Side-chain substitutions in a nanobody directed at Chlorovirus glutaredoxin

The target is glutaredoxin from Chlorovirus: MFLVFSKDGCKYCAMAIKLLTEMKKDFHVIKLLDVTELNETLFILGITAKTFPQVFMDGDHIGGYTELHEILTKEDNVFEINDDCF

The starting binder is a nanobody, numbered sequentially along its chain: EVQLVESGGGLVQPGGSLRLSCAASGFTFSYSWDYWVRQAPGKGLEWVSEISQDGTTIKYADSVEGRFTISRDNAKNTLYLQMNSLRPEDTAVYYCAKLYVDYSSPDGAGISRGQGTLVTVSS

This is the structural model for those sequences.
């Protein structure tokens, strides 16, 4: 189960959601207003966050889109992502 | 609203033990992860331990592994932290926190934290 902290108008938030959808992962999106609210929310767990998105995998904070992309594409079930025919 | 109340803190000598409790009140969640975090005087918050709702996934910070044990009593809706072999560097305010998803609620998901309980380890 993935959790994605997101905001409106965030390109990498949309990319994270699209990637999770295409990889058929269970996820939930938590919409926040801005970086101030993001930092206040994640500070509860001792996390300092300055950008959107912020992603949790099974309760573990893994980072943003870059970290999510690396985890999902690293040797994990590569053959399911060939619907583009390239 | 989810409410979390920590208890069990106090003054203890090095090498001693304490058991912290975190009583949760609120609705049942579709998914939840429970955490202990702590803040030493003049320091930032430090993640200590986490446990899944069913108790099958448990993790510890390297600084406490082997000395601290997280557990959960689902019948009492209570989270525990058993702290053994306490050291002066374990002195902190300890907080429980819950990351949750509730598909039956319009609010859906969030993070809650209690007010904390002070643990002082000093000779």
């Amino acid at each position: 189960m993935f959790l994605v902290f997101s905001k409106d108008g965030c390109k990498y938030c949309a990319m994270a959601i699209k990637l999770l959808t295409e990889m058929k992962k269970d996820f939930h999106v938590i919409k926040l207003l801005d970086v101030t609210e993001l930092n206040e929310t994640l500070f509860i767990l001792g996390i300092t966050a300055k950008t959107f998105p912020q992603v949790f995998m099974d309760g573990d904070h893994i980072g943003g889109y870059t970290e999510l992309h690396e985890i999902l594409t690293k040797e994990d079930n590569v053959f399911e992502i060939n619907d583009d025919c390239f | 609203e989810v409410q979390l109340v920590e208890s069990g803190g106090g003054l203890v000598q090095p090498g001693g033990s304490l058991r912290l409790s975190c009583a949760a009140s609120g609705f049942t969640f579709s998914y939840s992860w429970d955490y202990w975090v702590r803040q030493a005087p003049g320091k930032g918050l430090e993640w200590v331990s986490e446990i899944s709702q069913d108790g099958t996934t448990i993790k510890y910070a390297d600084s406490v592994e082997g000395r601290f044990t997280i557990s959960r009593d689902n019948a009492k809706n209570t989270l525990y932290l058993q702290m053994n072999s306490l050291r002066p560097e374990d002195t902190a305010v300890y907080y429980c926190a819950k990351l949750y998803v509730d598909y039956s609620s319009p609010d859906g998901a969030g993070i809650s934290r209690g007010q904390g309980t002070l643990v002082t380890v000093s000779s």

All structures and all effects of sequence changes described here are computed predictions rather than measurements.

(1) The first mutant changes Ala109 to Trp and Ser112 to Asn in the binder's CDR3. Ala109 rests on target Ile30, while Ser112 grazes target Ile44. The mutant is predicted to bind more tightly than the starting design and becomes the current lead. Trp109 reaches target Leu32 and Thr41 as well as Ile30, whereas Asn112 stays peripheral. Broader coverage of this largely nonpolar patch is a plausible cause, although this mutant alone cannot separate the two substitutions.

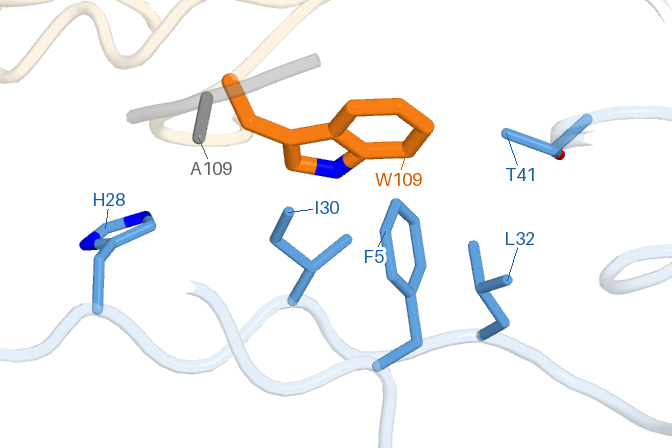
Ala109 to Trp, with the old side chain in gray, the new one in orange and target Phe5, His28, Ile30, Leu32 and Thr41 in blue. Only one of the repeated predictions is pictured each time, with dashes for its possible hydrogen bonds; the discussion ignores those that don't recur across predictions.

(2) In CDR1, Tyr31, which lies against target Met1, is changed to Phe. The predicted result is much poorer binding, and the nanobody can no longer be placed reliably on the target. Only a hydroxyl is removed, and the contact with Met1 does not explain why it matters so much.

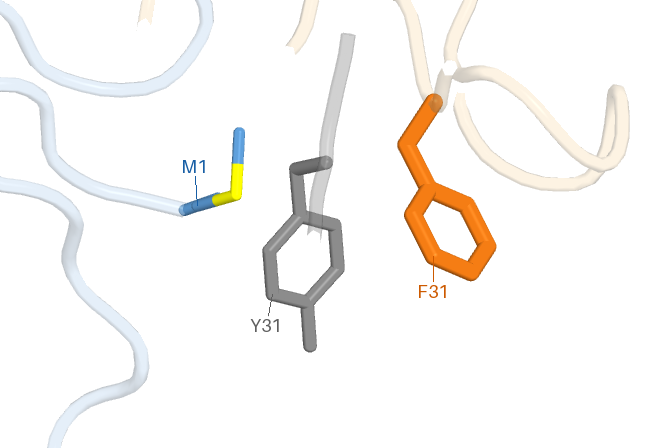
Tyr31 to Phe beside target Met1.

(3) Glu50 to Lys in CDR2 is paired with Ile111 to Thr in CDR3. Glu50 touches target Gly59 and Asp60, hydrogen bonding to the latter's backbone despite their shared charge; Ile111 meets target Thr41, Ile44 and Leu45. Against the current lead, the mutant is computed to be worse. Lys50 bonds to the backbone of target Asp58, but Thr111 retains only Ile44. Lost hydrophobic packing on the target helix may outweigh any relief of charge repulsion.

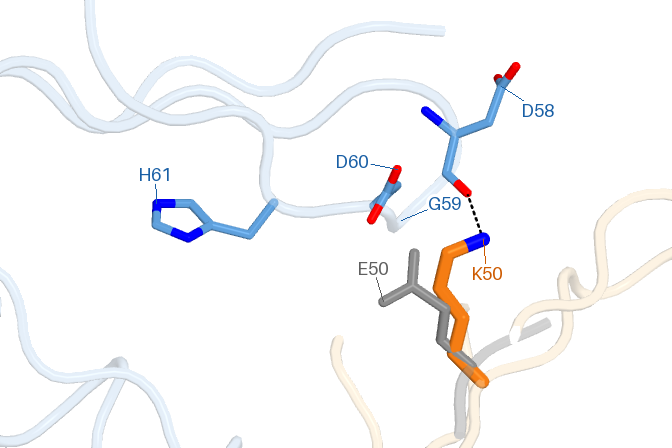
Glu50 to Lys with target Asp58, Gly59, Asp60 and His61.

(4) Thr57 to Leu alters a CDR2 contact with target Asp58, and Val101 to Tyr a CDR3 contact with target His28. For binding, the pair is predicted to be very harmful, and no dependable complex emerges. Leucine may suit the acidic loop poorly, or tyrosine may be too bulky beside His28.

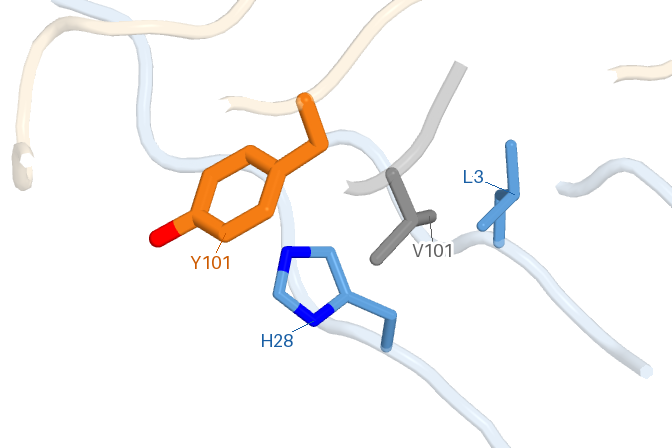
Val101 to Tyr, overlaid on the lead's pose, with target Leu3 and His28.

(5) Tyr103, another CDR3 residue lying on target His28, is changed to Arg. In the model, this mutant behaves as a severely compromised binder with no settled position. A flexible, charged side chain may be a poor replacement for a neutral packing surface.

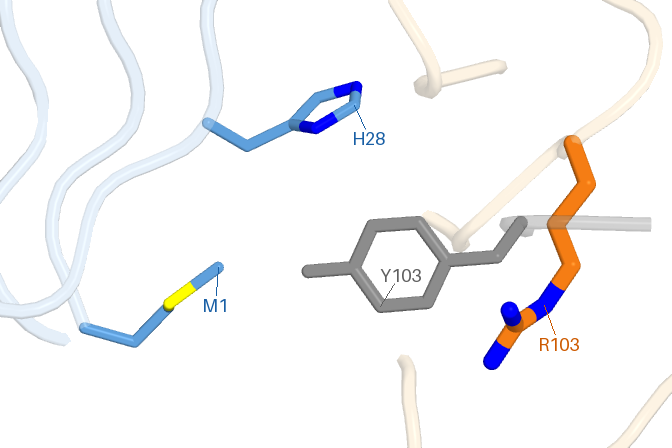
Tyr103 to Arg, overlaid on the lead's pose, with target Met1 and His28.

(6) Trp109 to Phe is combined with Ile111 to Leu. The tryptophan covers target Ile30, Leu32 and Thr41, and the isoleucine Thr41, Ile44 and Leu45. Under these substitutions, predicted affinity falls steeply, and the binding geometry becomes uncertain. Both replacements are hydrophobic, which suggests that size or shape matters at one position or both.

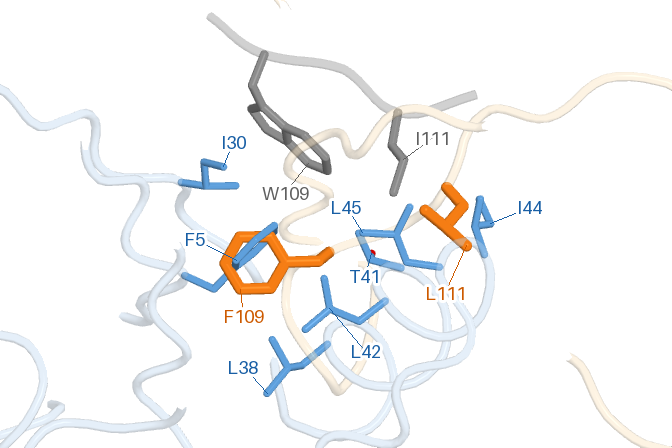
Trp109 to Phe and Ile111 to Leu, overlaid on the lead's pose, near target Phe5, Ile30, Thr41, Ile44 and Leu45.

(7) Tyr35 to Phe in CDR1 accompanies Trp109 to Phe. Tyr35 touches target Leu45 and hydrogen bonds to the backbone of target Gly59, while Trp109 covers the Ile30 patch. The mutant is expected to bind far less tightly than the current lead, and its placement is unreliable. Phe35 cannot make that hydrogen bond, but the smaller ring at 109 may also be responsible.

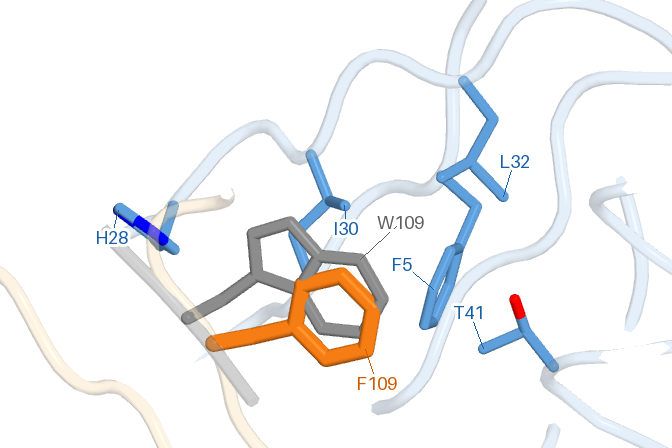
Trp109 to Phe among target Phe5, His28, Ile30, Leu32 and Thr41.

(8) Phe29, a CDR1 residue without persistent target contact, is changed to Tyr. The prediction is improved binding, and this mutant becomes the current lead. Tyr29 likewise has no lasting partner on the target. Elsewhere, binder Leu99 gains contact with target Phe56, while binder Glu50 loses its bond to the Asp60 backbone and Ile111 parts from target Thr41. The benefit is presumably indirect; these contacts do not clearly explain it.

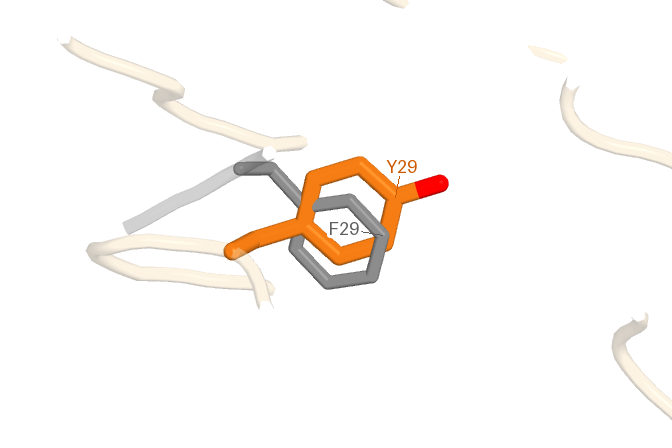
Phe29 to Tyr, with no target residue near enough to draw.

(9) Ala97, at the base of CDR3 and only brushing target Ile44 and Leu45, is changed to Ile. Relative to the current lead, the mutant is predicted to be worse. Ile97 packs against both residues, but framework Val37 loses target Leu45, framework Leu45 loses target Phe43, and binder Trp33 loses a hydrogen bond to the target Asp58 backbone. The added bulk appears to displace its neighbours.

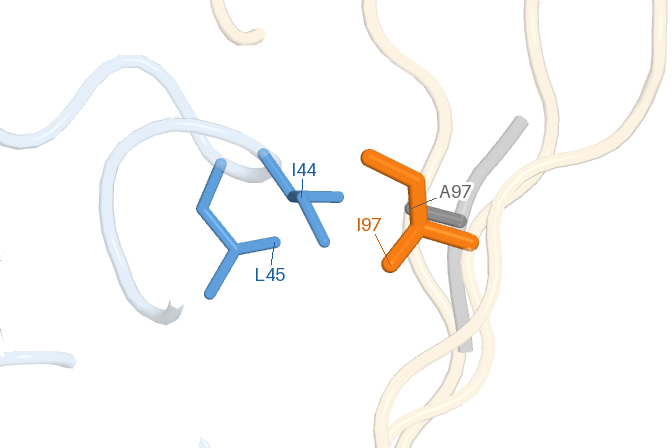
Ala97 to Ile beside target Ile44 and Leu45.

(10) Trp109, which in the current lead touches target Phe5 as well as Ile30, Leu32 and Thr41, is changed to Glu. The substitution is computed to be highly detrimental to binding, leaving no trustworthy arrangement of the complex. Burying a carboxylate against this mostly nonpolar surface is probably costly.

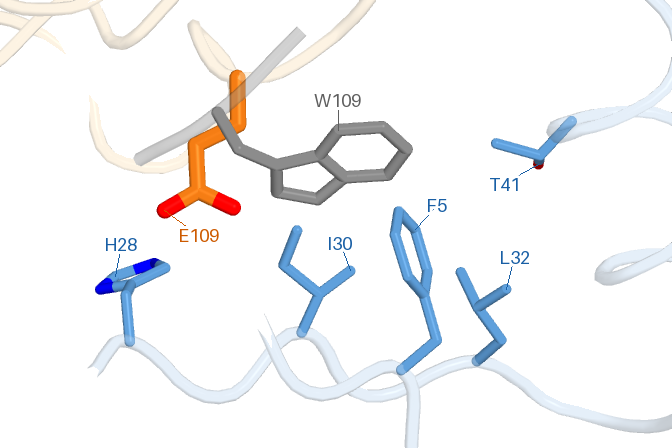
Trp109 to Glu, overlaid on the lead's pose, with target Phe5, Ile30, Leu32 and Thr41.

(11) In CDR2, Asp54, which sits close to target Asp58, is changed to Ser. The modelled mutant behaves as an improved binder and becomes the current lead. Ser54 makes no consistent target contact, and binder Trp33 gives up its bond to the Asp58 backbone. The gain most likely comes from removing repulsion between two carboxylates.

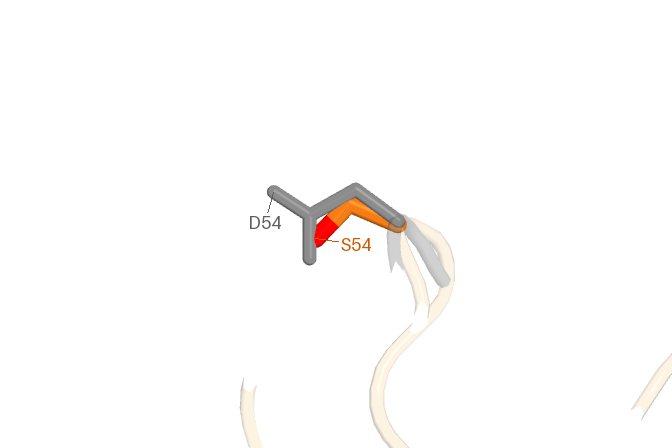
Asp54 to Ser, with no target residue near enough to draw.

(12) Thr56 to Lys in CDR2 is made together with Tyr103 to Leu. Thr56 skims target Asp58, and Tyr103 rests on target His28. Predicted affinity is essentially unmoved, and the current lead is retained. Lys56 finds no regular partner despite the nearby acid, while Leu103 maintains the His28 contact. Unless the two effects cancel, position 103 seems to accept a nonaromatic hydrophobic residue more readily than arginine.

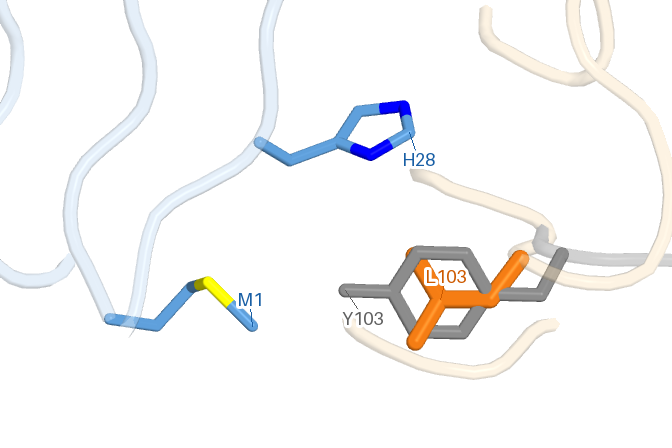
Tyr103 to Leu with target Met1 and His28.

(13) Trp109 to Pro replaces the ring that spans target Phe5, Ile30, Leu32 and Thr41. This mutant is expected to bind much less tightly than the current lead. Pro109 touches only Ile30, and a new hydrogen bond from binder Tyr103 to target His28 does not compensate. Proline probably lacks the necessary reach and may also constrain the loop.

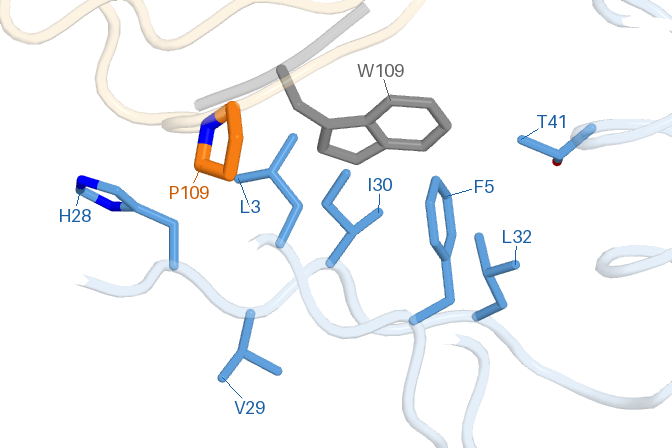
Trp109 to Pro near target Phe5, His28, Ile30, Leu32 and Thr41.

(14) Tyr29 to Phe and Trp109 to Ala restore two starting residues. Tyr29 has no stable target contact, whereas Trp109 covers the patch around target Ile30. The computed outcome is far poorer binding. Ala109 keeps only Ile30, and binder Trp33, Tyr35 and Val37 each lose an interaction. Uncovering the patch is a likely cause, though the share due to position 29 is unresolved.

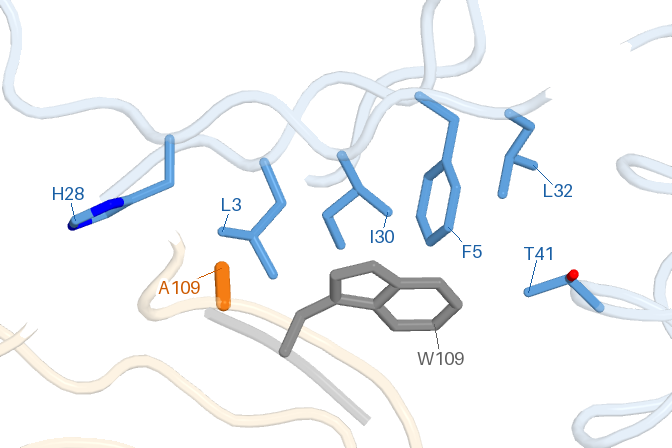
Trp109 to Ala near target Phe5, Ile30, Leu32 and Thr41.

(15) Val101 to Arg and Ile111 to Asn replace the binder residues lying on target His28 and on target Ile44 and Leu45, respectively. Compared with the current lead, the mutant is predicted to be much worse, and its contacts cannot be assigned with confidence. Both substitutions put polar groups where aliphatic side chains pack, and either could account for the loss.

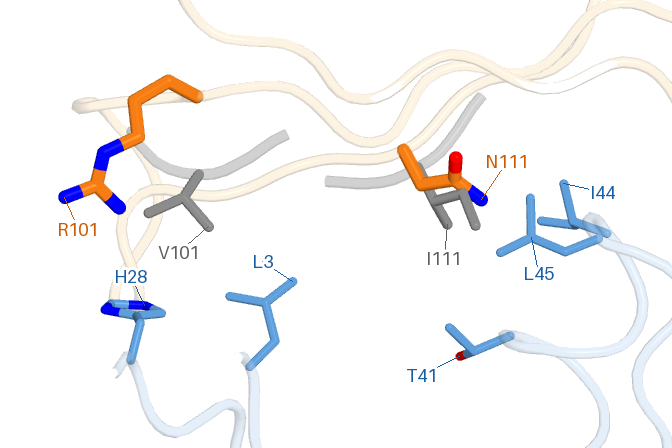
Val101 to Arg and Ile111 to Asn, overlaid on the lead's pose, with target Leu3, His28, Thr41, Ile44 and Leu45.

(16) Trp109 to Ala is now made alone, at the contact with target Phe5, Ile30, Leu32 and Thr41. For predicted binding, the substitution is very harmful. Alanine reaches only Ile30, and the other interface contacts are unchanged. This isolates the contribution of the tryptophan and supports it as the main source of the first mutant's gain.

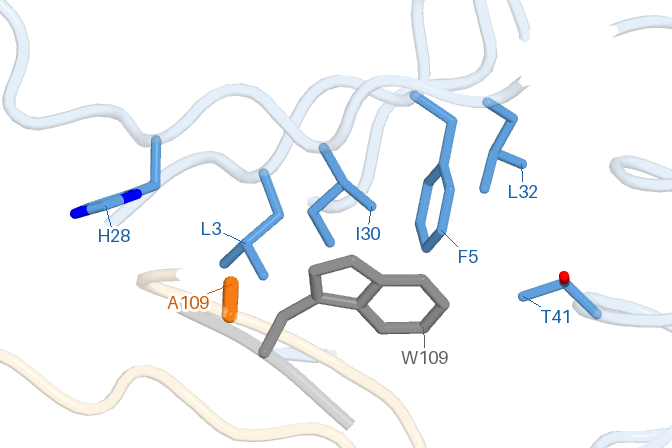
Trp109 to Ala among target Leu3, Phe5, His28, Ile30, Leu32 and Thr41.

(17) Trp109 to Phe, facing the same target patch, is also made alone. The mutant is modelled as a compromised binder, though less severely than with alanine. Phe109 still touches target Phe5, Ile30, Leu32 and Thr41, so the smaller ring presumably covers them less fully. The larger losses in mutants 6 and 7 therefore suggest that Leu111 and Phe35 carry costs of their own, although those mutants derive from an earlier lead.

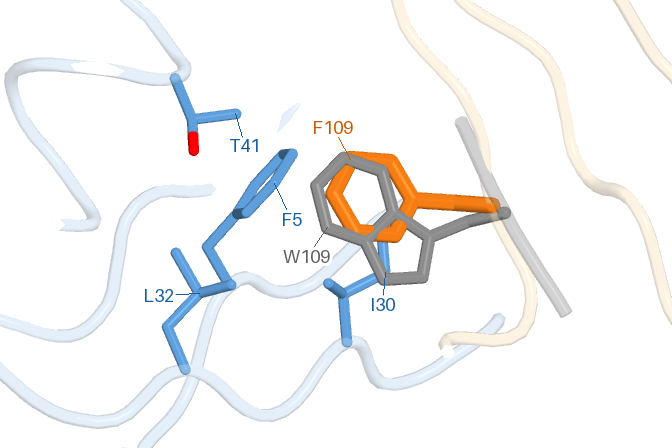
Trp109 to Phe with target Phe5, Ile30, Leu32 and Thr41.

(18) Trp109 to Ala and Asn112 to Ser reverse the first pair of substitutions. Trp109 lies across the Ile30 patch, and Asn112 only just reaches target Ile44. Under this reversal, computed affinity drops sharply. Ala109 again holds only Ile30, and Ser112 remains marginal. Since alanine alone produces a large loss, the mutant reveals no separate role for position 112.

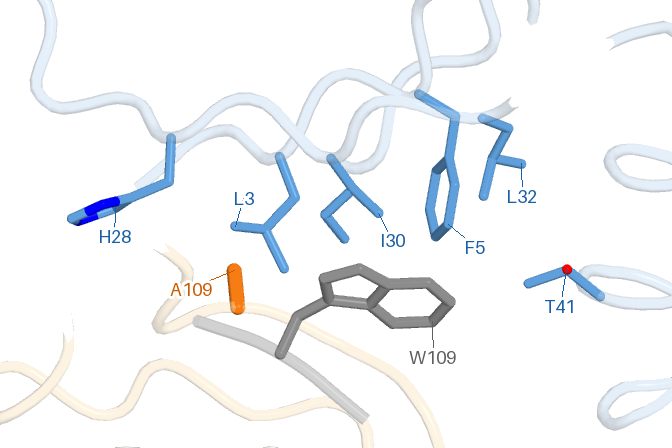
Trp109 to Ala beside target Phe5, Ile30, Leu32 and Thr41.

(19) Trp33 to Leu in CDR1 is combined with Trp109 to Tyr. Trp33 contacts target Met1, Leu3, Asp58 and Gly59 and hydrogen bonds to Asp58, while Trp109 occupies the Ile30 patch. The mutant is predicted to bind far less tightly than the current lead and has no well-defined placement. Leucine cannot supply the indole's hydrogen bond, and tyrosine may cover the patch less well, but the effects cannot be separated.

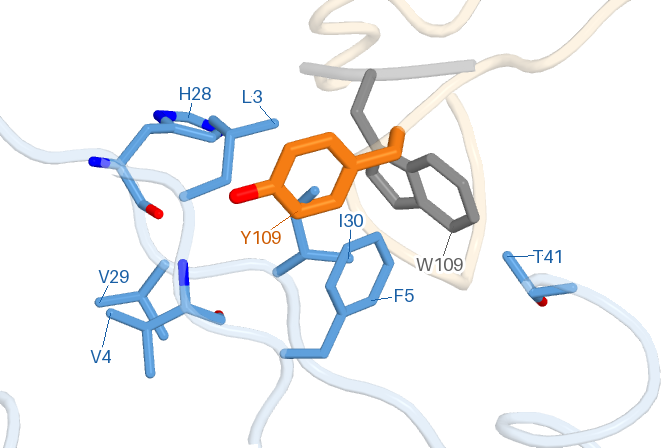
Trp109 to Tyr, overlaid on the lead's pose, near target Leu3, Phe5, His28, Ile30 and Thr41.

The best design is mutant 11, which carries Phe29 to Tyr, Asp54 to Ser, Ala109 to Trp and Ser112 to Asn. It is predicted to bind far better than the starting nanobody, with moderate confidence in the modelled interface.

Its sequence is: EVQLVESGGGLVQPGGSLRLSCAASGFTYSYSWDYWVRQAPGKGLEWVSEISQSGTTIKYADSVEGRFTISRDNAKNTLYLQMNSLRPEDTAVYYCAKLYVDYSSPDGWGINRGQGTLVTVSS

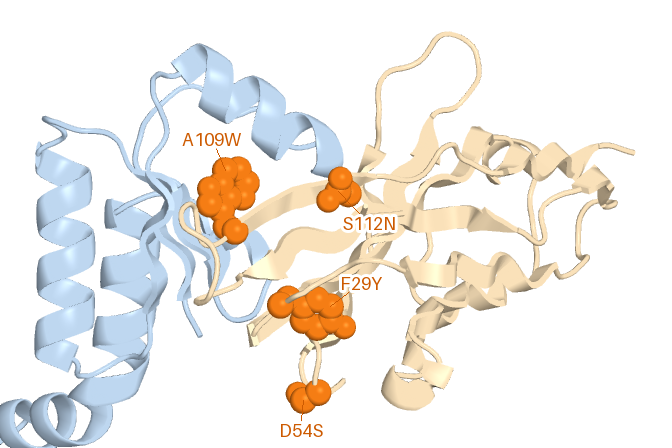
The whole final complex, with the target in pale blue, the binder in pale orange and side chains that differ from the start as orange spheres.

Against this target, the predictions favor broad hydrophobic coverage with specific polar contacts alongside it. The clearest preference is for tryptophan at binder position 109, over target Phe5, Ile30, Leu32 and Thr41. Phenylalanine there is weaker, and alanine, proline and glutamate are much weaker. Binder Ile111 and framework Val37, Leu45 and Arg113 engage the target helix from Phe43 to Leu45, while binder Leu99 covers target Leu3 and Phe56. Target His28 is met by Val101 and Tyr103, where leucine also appears acceptable at 103. Keeping isoleucine at 111 and valine at 101 is favored, though only paired substitutions support this.

At the target's acidic loop, Asp58 to Asp60, the favored design has hydrogen bonds from binder Trp33, Tyr35 and Thr57, a salt bridge from binder Lys59, and neutral serine in place of aspartate at 54. The predictions also prefer tyrosine to phenylalanine at binder positions 29 and 31, for reasons the contacts leave open. They disfavor added bulk at 97, arginine at 103, and small or polar replacements for the side chains that cover the target's nonpolar surface.